Q: The target is methionine--tRNA ligase from Planctomycetota: MSETTEVIQFEDFLKVKMRVGKVLEAHDHPNADKLIVLKVDLGNEQRQICAGLRGHYQADALVGRNIVVVTNLAPRMMRGQESNGMLLAASTADHTRVILLSPESDIPPGSPVS
The starting antibody Fv is: VH: DVQLQESGPSLVKPSQTLSLTCSVTGDSVENMQLSWIRKFPGNRLEYMGYVTQWGTVRYNPSLKSRISITRDTSKNQYYLDLNSVTTEDTATYYCANLLYDYWGQGTLVTVSA VL: DIVLTQSPATLSVTPGNSVSLSCRASQSVYEEFHWYQQKSHESPRLLIKFADELESGIPSRFSGSGSGTDFTLSINSVETEDFGMYFCQQAYTVHFTFGGGTKLEIK

Structure prediction before any mutation:
Amino acid sequence: MSETTEVIQFEDFLKVKMRVGKVLEAHDHPNADKLIVLKVDLGNEQRQICAGLRGHYQADALVGRNIVVVTNLAPRMMRGQESNGMLLAASTADHTRVILLSPESDIPPGSPVS
Amino acid sequence: DVQLQESGPSLVKPSQTLSLTCSVTGDSVENMQLSWIRKFPGNRLEYMGYVTQWGTVRYNPSLKSRISITRDTSKNQYYLDLNSVTTEDTATYYCANLLYDYWGQGTLVTVSA
Amino acid sequence: DIVLTQSPATLSVTPGNSVSLSCRASQSVYEEFHWYQQKSHESPRLLIKFADELESGIPSRFSGSGSGTDFTLSINSVETEDFGMYFCQQAYTVHFTFGGGTKLEIK
């Protein structure tokens, strides 16, 4: 058996906290060609998240969608806009397609993901 | 044409609260991320914190127990309160929007008995 | 927090000569990094944003380079108006930090 990637324990996975978010607002990032800025409802709070969706989604088409958010990343700035969390997306190896991960059916904002 | 202007006392006694106002014209405080920065004697800059356009605040951890940044959207102002000041808090205080490089002119606050 | 170490602390130069100012970050800040100038009795002024992007209205003799942890501000053919303090700033974390500054002075 070849082991070329670090194996994590279940306890390591549990450190990553994920919740369903609902996109309330979205607009193109003013200073980054690849980013969209989202206002996301997580049930008990709202957050701004910057995501590499520009060119793959139109910002206004994101409003009302459910997304999966990693909620316990340290907030950071992305070209002058705060990003507090990270949404999950799948992409092809060449990054020509980027597809959001989302719940298959509607579910309340803030629902835990495991 | 955005302008920022600091106002408040130039002298504060130790152990008191330093309170400053930044008045904003040319755009609403609700559209801006607004920061407080100070410059100590000897030209060292310290970032103090910001309030986002959404009202969320982020504070410098070294000041977290003493600092409060708030805003009043009806007056188009935002505020700095720094509690329990010492002479080491003597500095020129700036309000700023760092994203667009808008700065007030700065106000010197001296903490002295 | 991310510590920015600027060097040298003071740089003496004859007008017309070129200089480089260094700033090193204690961990990677990618390109979320800015350079400011502050002259006596003035507020800071942004020179270079995002490591290498010249701010509008800043003379082209200013340039920035680097990414990650090592950054350089270059001034080609220093003019008398360029003397003053220069600060680097990381804007990667929400807890922005500044370097200790480099004083550029006439030789």
């Amino acid at each position: 058996m070849s082991e070329t990637t670090e194996v994590i324990q279940f306890e390591d996975f549990l450190k990553v906290k994920m919740r369903v978010g609902k996109v309330l607002e979205a607009h193109d990032h003013p200073n980054a060609d690849k980013l969209i800025v989202l206002k996301v409802d997580l049930g008990n709070e709202q957050r701004q998240i910057c995501a590499g969706l520009r060119g793959h989604y139109q910002a206004d088409a994101l409003v009302g969608r459910n997304i999966v958010v990693v909620t316990n990343l340290a907030p950071r700035m992305m070209r002058g806009q705060e990003s507090n969390g990270m949404l999950l997306a799948a992409s092809t190896a060449d990054h020509t397609r980027v597809i959001l991960l989302s719940p298959e059916s509607d579910i309340p904002p803030g629902s835990p993901v495991s | 044409d955005v302008q920022l202007q600091e106002s408040g006392p130039s002298l504060v006694k130790p152990s008191q609260t330093l309170s400053l106002t930044c008045s904003v014209t040319g755009d609403s405080v609700e559209n801006m991320q607004l920061s407080w920065i100070r410059k100590f004697p000897g030209n060292r800059l310290e970032y103090m914190g910001y309030v986002t356009q959404w009202g969320t605040v982020r504070y410098n951890p070294s000041l977290k127990s003493r600092i409060s940044i708030t805003r009043d959207t009806s007056k188009n102002q935002y505020y700095l309160d720094l509690n329990s000041v010492t002479t080491e808090d003597t500095a020129t205080y700036y309000c700023a929007n760092l994203l667009y490089d808008y700065w007030g002119q700065g106000t010197l606050v001296t903490v002295s008995a | 927090d991310i510590v920015l170490t600027q060097s040298p602390a003071t740089l003496s130069v004859t007008p017309g000569n070129s200089v480089s100012l260094s700033c090193r970050a204690s961990q990677s800040v990618y390109e979320e990094f800015h350079w400011y100038q502050q002259k006596s009795h003035e507020s800071p002024r942004l020179l270079i944003k995002f490591a290498d992007e010249l701010e509008s209205g800043i003379p082209s003799r200013f340039s920035g380079s680097g990414s990650g942890t090592d950054f350089t501000l270059s001034i080609n053919s220093v003019e008398t108006e360029d003397f003053g303090m220069y600060f680097c700033q990381q804007a990667y974390t929400v807890h922005f930090t500044f370097g200790g500054g480099t004083k550029l002075e006439i030789k």

A: Every structure and binding effect here is a computed prediction, not a measurement.

Q: Numbering each chain sequentially, with target residues unprefixed, take asparagine in place of heavy-chain H:Leu99, which touches Gly80, and tryptophan in place of light-chain L:Phe50, which touches Arg79. Is this a weaker binder?

A: Stronger, in fact, by prediction, so it becomes the working design. L:Trp50 spans Asn31 and Arg79, while H:Asn99 only grazes that area. H:Gln33 gains a hydrogen bond to the Gly80 backbone. The broader ring may help, though neither mutation is isolated.

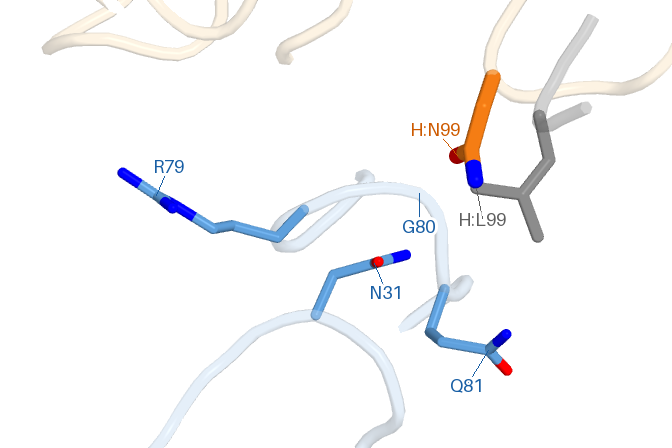
Asparagine (orange) in place of H:Leu99 (gray), with the target's Asn31, Arg79 and Gly80 in blue. Dashes in these pictures mark polar contacts in a single prediction; only those that persist from model to model count as bonds in the text.

Q: H:Tyr50 hydrogen-bonds to Glu82, and L:Val94 rests against Pro75, Arg76 and Met77. Are serine and threonine in their respective places likely to be harmful?

A: Yes, the predicted effect is harmful. L:Thr94 keeps those neighbors and adds Glu82, but H:Ser50 makes no lasting contact, probably because it is too short.

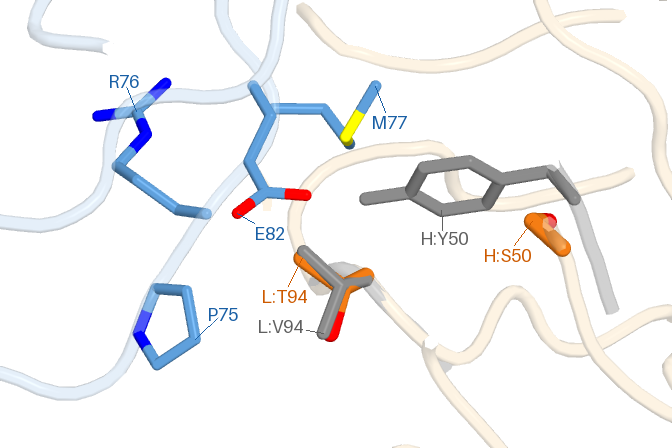
Threonine in place of L:Val94 and serine in place of H:Tyr50, with Pro75, Met77 and Glu82.

Q: H:Gln33 bonds to the Gly80 backbone. Does serine in its place, with alanine in place of L:Val94, cost anything?

A: Yes, predicted binding drops. The Gly80 bond disappears and L:Ala94 reaches only Pro75, suggesting that the smaller side chains leave gaps.

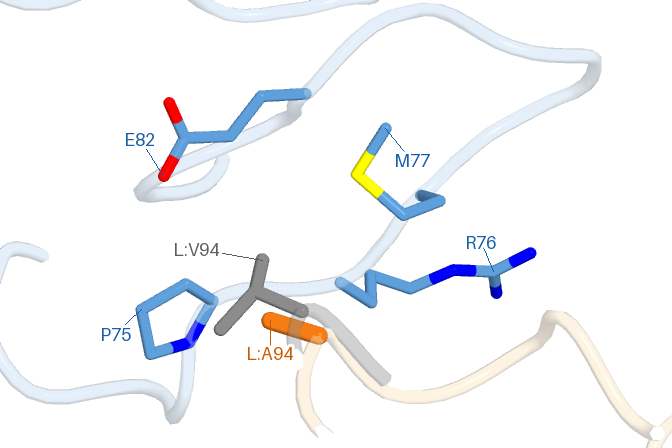
Alanine in place of L:Val94, with Pro75, Arg76 and Met77.

Q: H:Leu98, like L:Val94, touches Met77. How does affinity change with lysine in place of H:Leu98 and leucine in place of L:Val94?

A: It is expected to fall sharply. H:Lys98 leaves Met77 and merely brushes Gly80, while L:Leu94 trades Arg76 for Glu82. A charge beside the greasy methionine may be costly, but either mutation could be responsible.

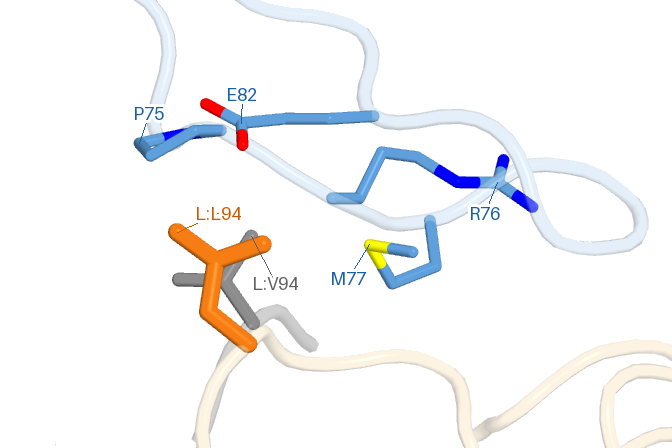
Leucine in place of L:Val94, with Pro75, Arg76, Met77 and Glu82.

Q: L:Tyr92 lies against Arg76 and bonds backbone to backbone with Met77, which L:Phe96 also touches. Do alanine in place of L:Tyr92 and valine in place of L:Phe96 weaken binding?

A: Yes, this variant is modelled as weaker. The backbone bond survives, but neither smaller side chain replaces its ring's packing, a plausible cause. L:Glu32 also loses its salt bridge to Arg76.

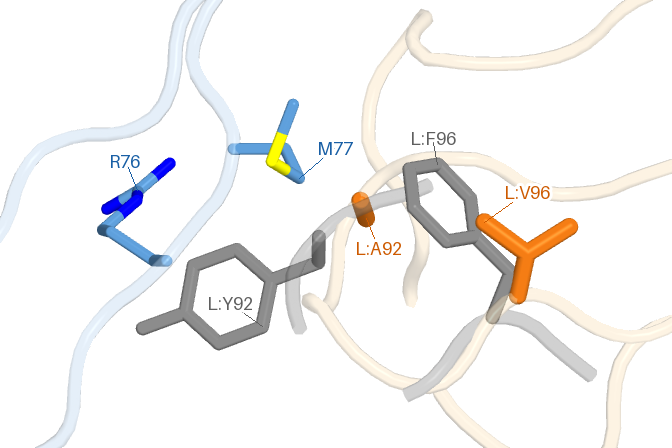
Alanine in place of L:Tyr92 and valine in place of L:Phe96, with Arg76 and Met77.

Q: Consider glutamate in place of L:Tyr30, which lacks stable contact, plus, beside Met77, proline in place of L:Val94 and methionine in place of L:Phe96. Is harm likely?

A: No, a benefit is predicted, and all three join the working design. L:Glu30 forms a salt bridge with Arg76, L:Pro94 preserves valine's contacts, and L:Met96 reaches Met77. The gain may come from adding a charge pair without sacrificing packing.

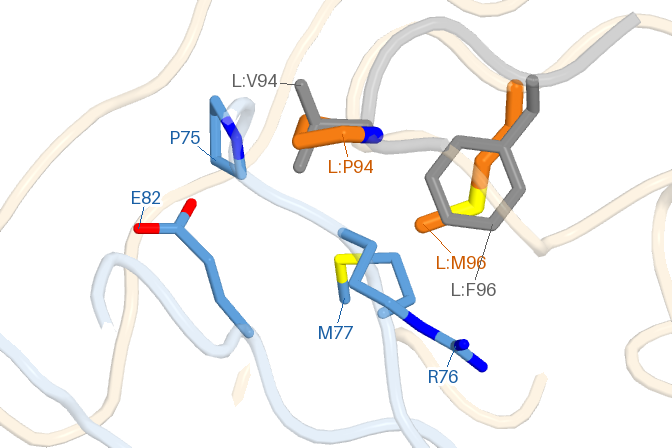
Proline in place of L:Val94 and methionine in place of L:Phe96, with Pro75, Arg76 and Met77.

Q: Glu82 takes a hydrogen bond from H:Tyr50 and a salt bridge from H:Arg58. Is there a cost to tryptophan in place of H:Tyr50 and phenylalanine in place of H:Arg58?

A: Yes, computed binding declines. H:Trp50 touches Met77 and H:Phe58 touches Glu82, but both polar links vanish. Packing probably cannot compensate the carboxylate for losing its partners.

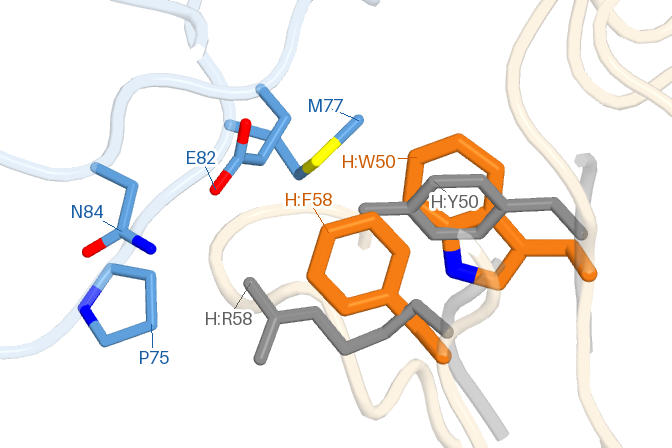
Tryptophan in place of H:Tyr50 and phenylalanine in place of H:Arg58, with Met77 and Glu82.

Q: L:Pro94 sits against Pro75, Arg76 and Met77. How does asparagine in its place change affinity?

A: It lowers predicted affinity. Asparagine retains only Pro75, so this lone mutation suggests that a compact, nonpolar residue fits the spot better.

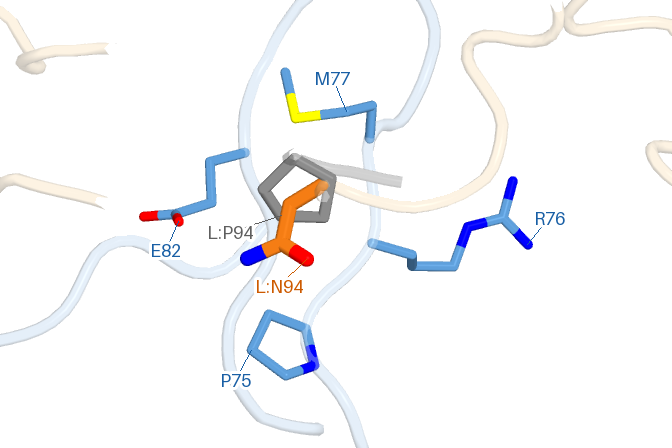
Asparagine in place of L:Pro94, with Pro75, Arg76 and Met77.

Q: H:Trp54 covers Glu25, His27, Lys39 and Gln48. Does glutamine in its place, with alanine in place of L:Tyr92 beside Arg76, make a weaker binder?

A: Yes, a weaker one is predicted. H:Gln54 hydrogen-bonds to Gln48 but gives up Glu25 and His27. Arg76 loses the tyrosine ring, its contact with L:Pro94 and its bridge to L:Glu32. Reduced packing at either site could explain it.

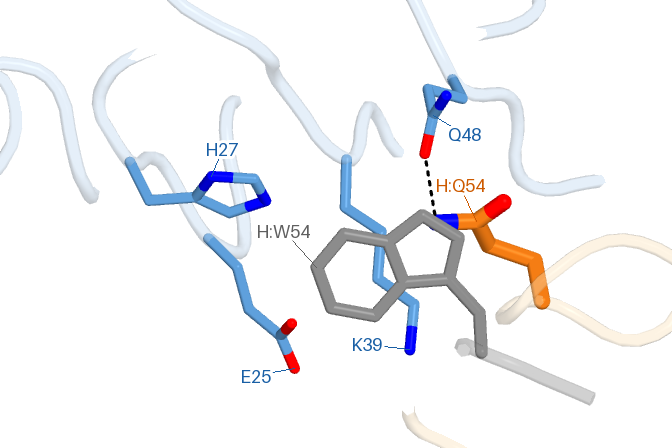
Glutamine in place of H:Trp54, with Glu25, His27, Lys39 and Gln48.

Q: H:Val57 has no persistent contact with the target. Is isoleucine in its place likely to hurt?

A: No, it is predicted to help, and the working design keeps it. Isoleucine has no persistent contact either, so contacts do not explain the gain.

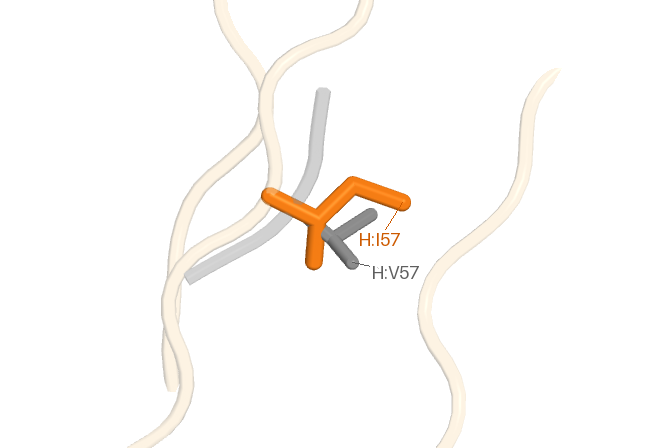
Isoleucine in place of H:Val57, with no target residue near enough to draw.

Q: H:Trp54 now also touches Val37 and Leu38 and hydrogen-bonds to Glu25. Does glutamine in its place cost anything when paired with tryptophan in place of L:Tyr92, against Arg76?

A: Yes, the predicted loss is large. L:Trp92 keeps tyrosine's contacts, but H:Gln54 holds only Lys39 and Gln48, and the bridge from L:Glu30 to Arg76 breaks. Removing the broad ring from the target's strands probably matters, though both mutations may contribute.

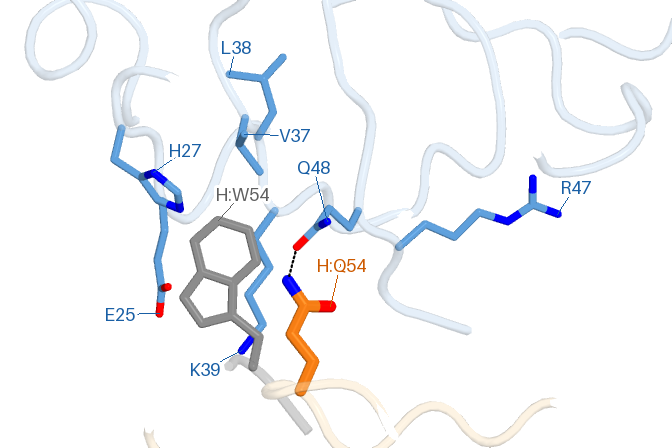
Glutamine in place of H:Trp54, with Glu25, His27, Val37, Leu38, Lys39 and Gln48.

Q: L:Trp50 lies on Asn31 and Arg79, while L:Thr93 just grazes Met77. How do arginine in place of L:Trp50 and glutamate in place of L:Thr93 affect affinity?

A: Modelled affinity falls steeply. L:Arg50 loses Asn31 and brings positive charge close to Arg79, while L:Glu93 makes only glancing contacts. Repulsion between the arginines is a likely factor.

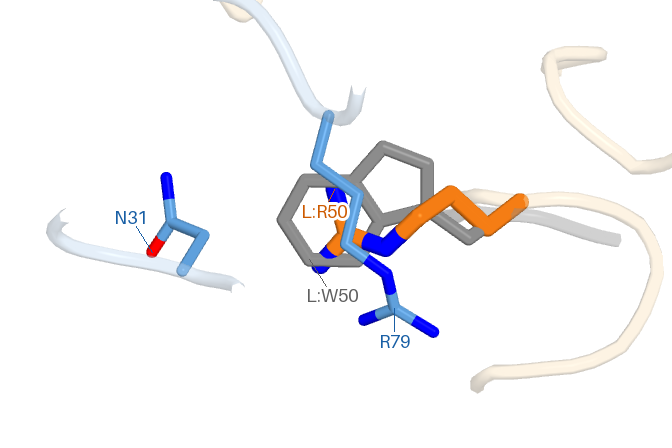
Arginine in place of L:Trp50, with Asn31 and Arg79.

Q: Take glycine in place of H:Tyr100, which has no stable contact, and aspartate in place of L:Glu30, which pairs with Arg76. Is this variant weaker?

A: No, it is predicted to be stronger and becomes the working design. L:Asp30 keeps the salt bridge and H:Leu98 gains Gly80, though other contacts lapse, including L:Pro94 with Met77. These shifts offer no clear explanation.

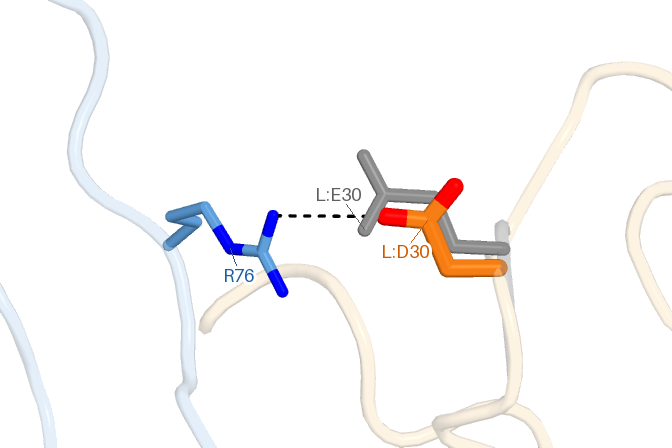
Aspartate in place of L:Glu30, with Arg76.

Q: L:Glu32 pairs with Arg76, touches Met78 and bonds to the Arg79 backbone. Is phenylalanine in its place, with tryptophan in place of L:Tyr92 beside Arg76, likely to do harm?

A: Yes, harm is predicted. L:Trp92 again keeps tyrosine's contacts, but L:Phe32 only leans on Arg79. Losing the acid's salt bridge and hydrogen bond is the likelier cause.

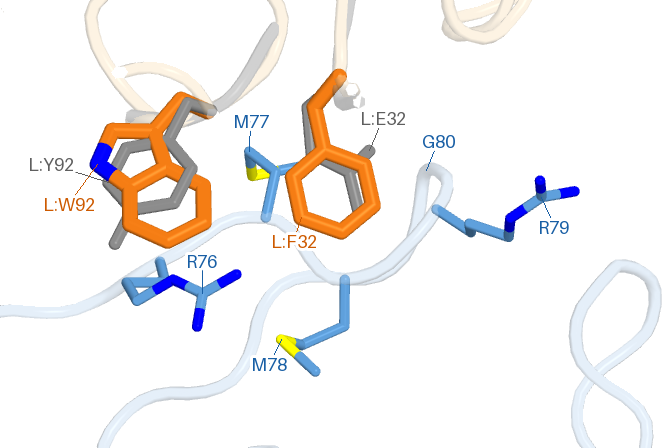
Phenylalanine in place of L:Glu32 and tryptophan in place of L:Tyr92, with Arg76, Met78 and Arg79.

Q: What happens to affinity with phenylalanine in place of H:Trp54, on the strands around Lys39, and glutamate in place of L:Trp50, on Asn31 and Arg79?

A: It is expected to fall. H:Phe54 retains most packing but loses Leu38 and, lacking tryptophan's ring nitrogen, the Glu25 hydrogen bond. L:Glu50 leaves Asn31 and touches Arg79 without a salt bridge. Both sites may prefer a large ring.

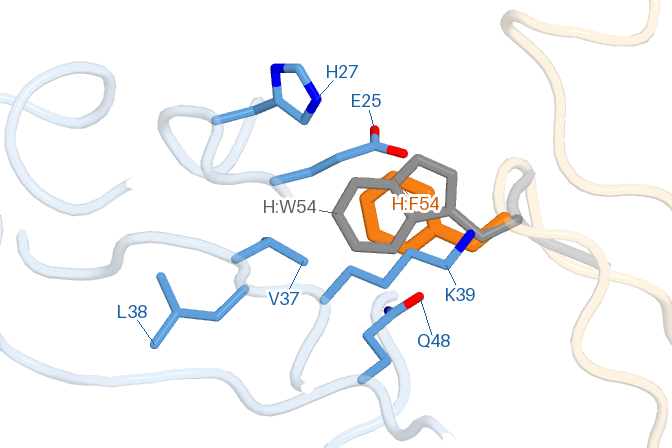
Phenylalanine in place of H:Trp54, with Glu25, His27, Leu38 and Lys39.

Q: Which design is best overall?

A: The working design carrying H:Ile57, H:Asn99, H:Gly100, L:Asp30, L:Trp50, L:Pro94 and L:Met96. Its interface is confidently modelled, and its predicted binding is far better than the start's: VH: DVQLQESGPSLVKPSQTLSLTCSVTGDSVENMQLSWIRKFPGNRLEYMGYVTQWGTIRYNPSLKSRISITRDTSKNQYYLDLNSVTTEDTATYYCANLNGDYWGQGTLVTVSA VL: DIVLTQSPATLSVTPGNSVSLSCRASQSVDEEFHWYQQKSHESPRLLIKWADELESGIPSRFSGSGSGTDFTLSINSVETEDFGMYFCQQAYTPHMTFGGGTKLEIK

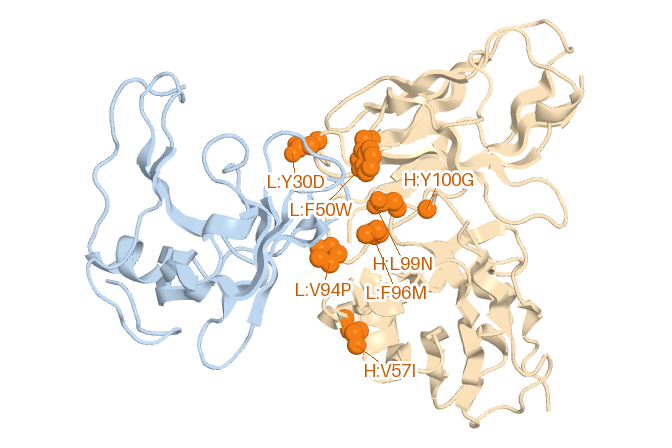
The final complex, with the target pale blue, the binder pale orange and mutated side chains as orange spheres.

Q: What does this target want from a binder?

A: The predictions favor surrounding the stretch from Pro75 to Glu82 with complementary chemistry. That means acids at L:30 and L:32 for Arg76, and H:Tyr50 and H:Arg58 as polar partners for Glu82. L:Glu53 pairs with Arg79, though no variant tests it.

They also favor broad rings: H:Trp54 across the strands, L:Trp50 on Asn31 and Arg79, and L:Tyr92 on Arg76. Nonpolar H:Leu98 and L:Met96 suit Met77, compact L:Pro94 suits Pro75, and H:Gln33 reaches the Gly80 backbone.

They disfavor shrinking those rings, swapping polar partners for nonpolar ones, putting asparagine at L:94, and placing positive charge beside Arg79 or Met77. Most mutations come in combinations, so most single-position preferences remain inferences.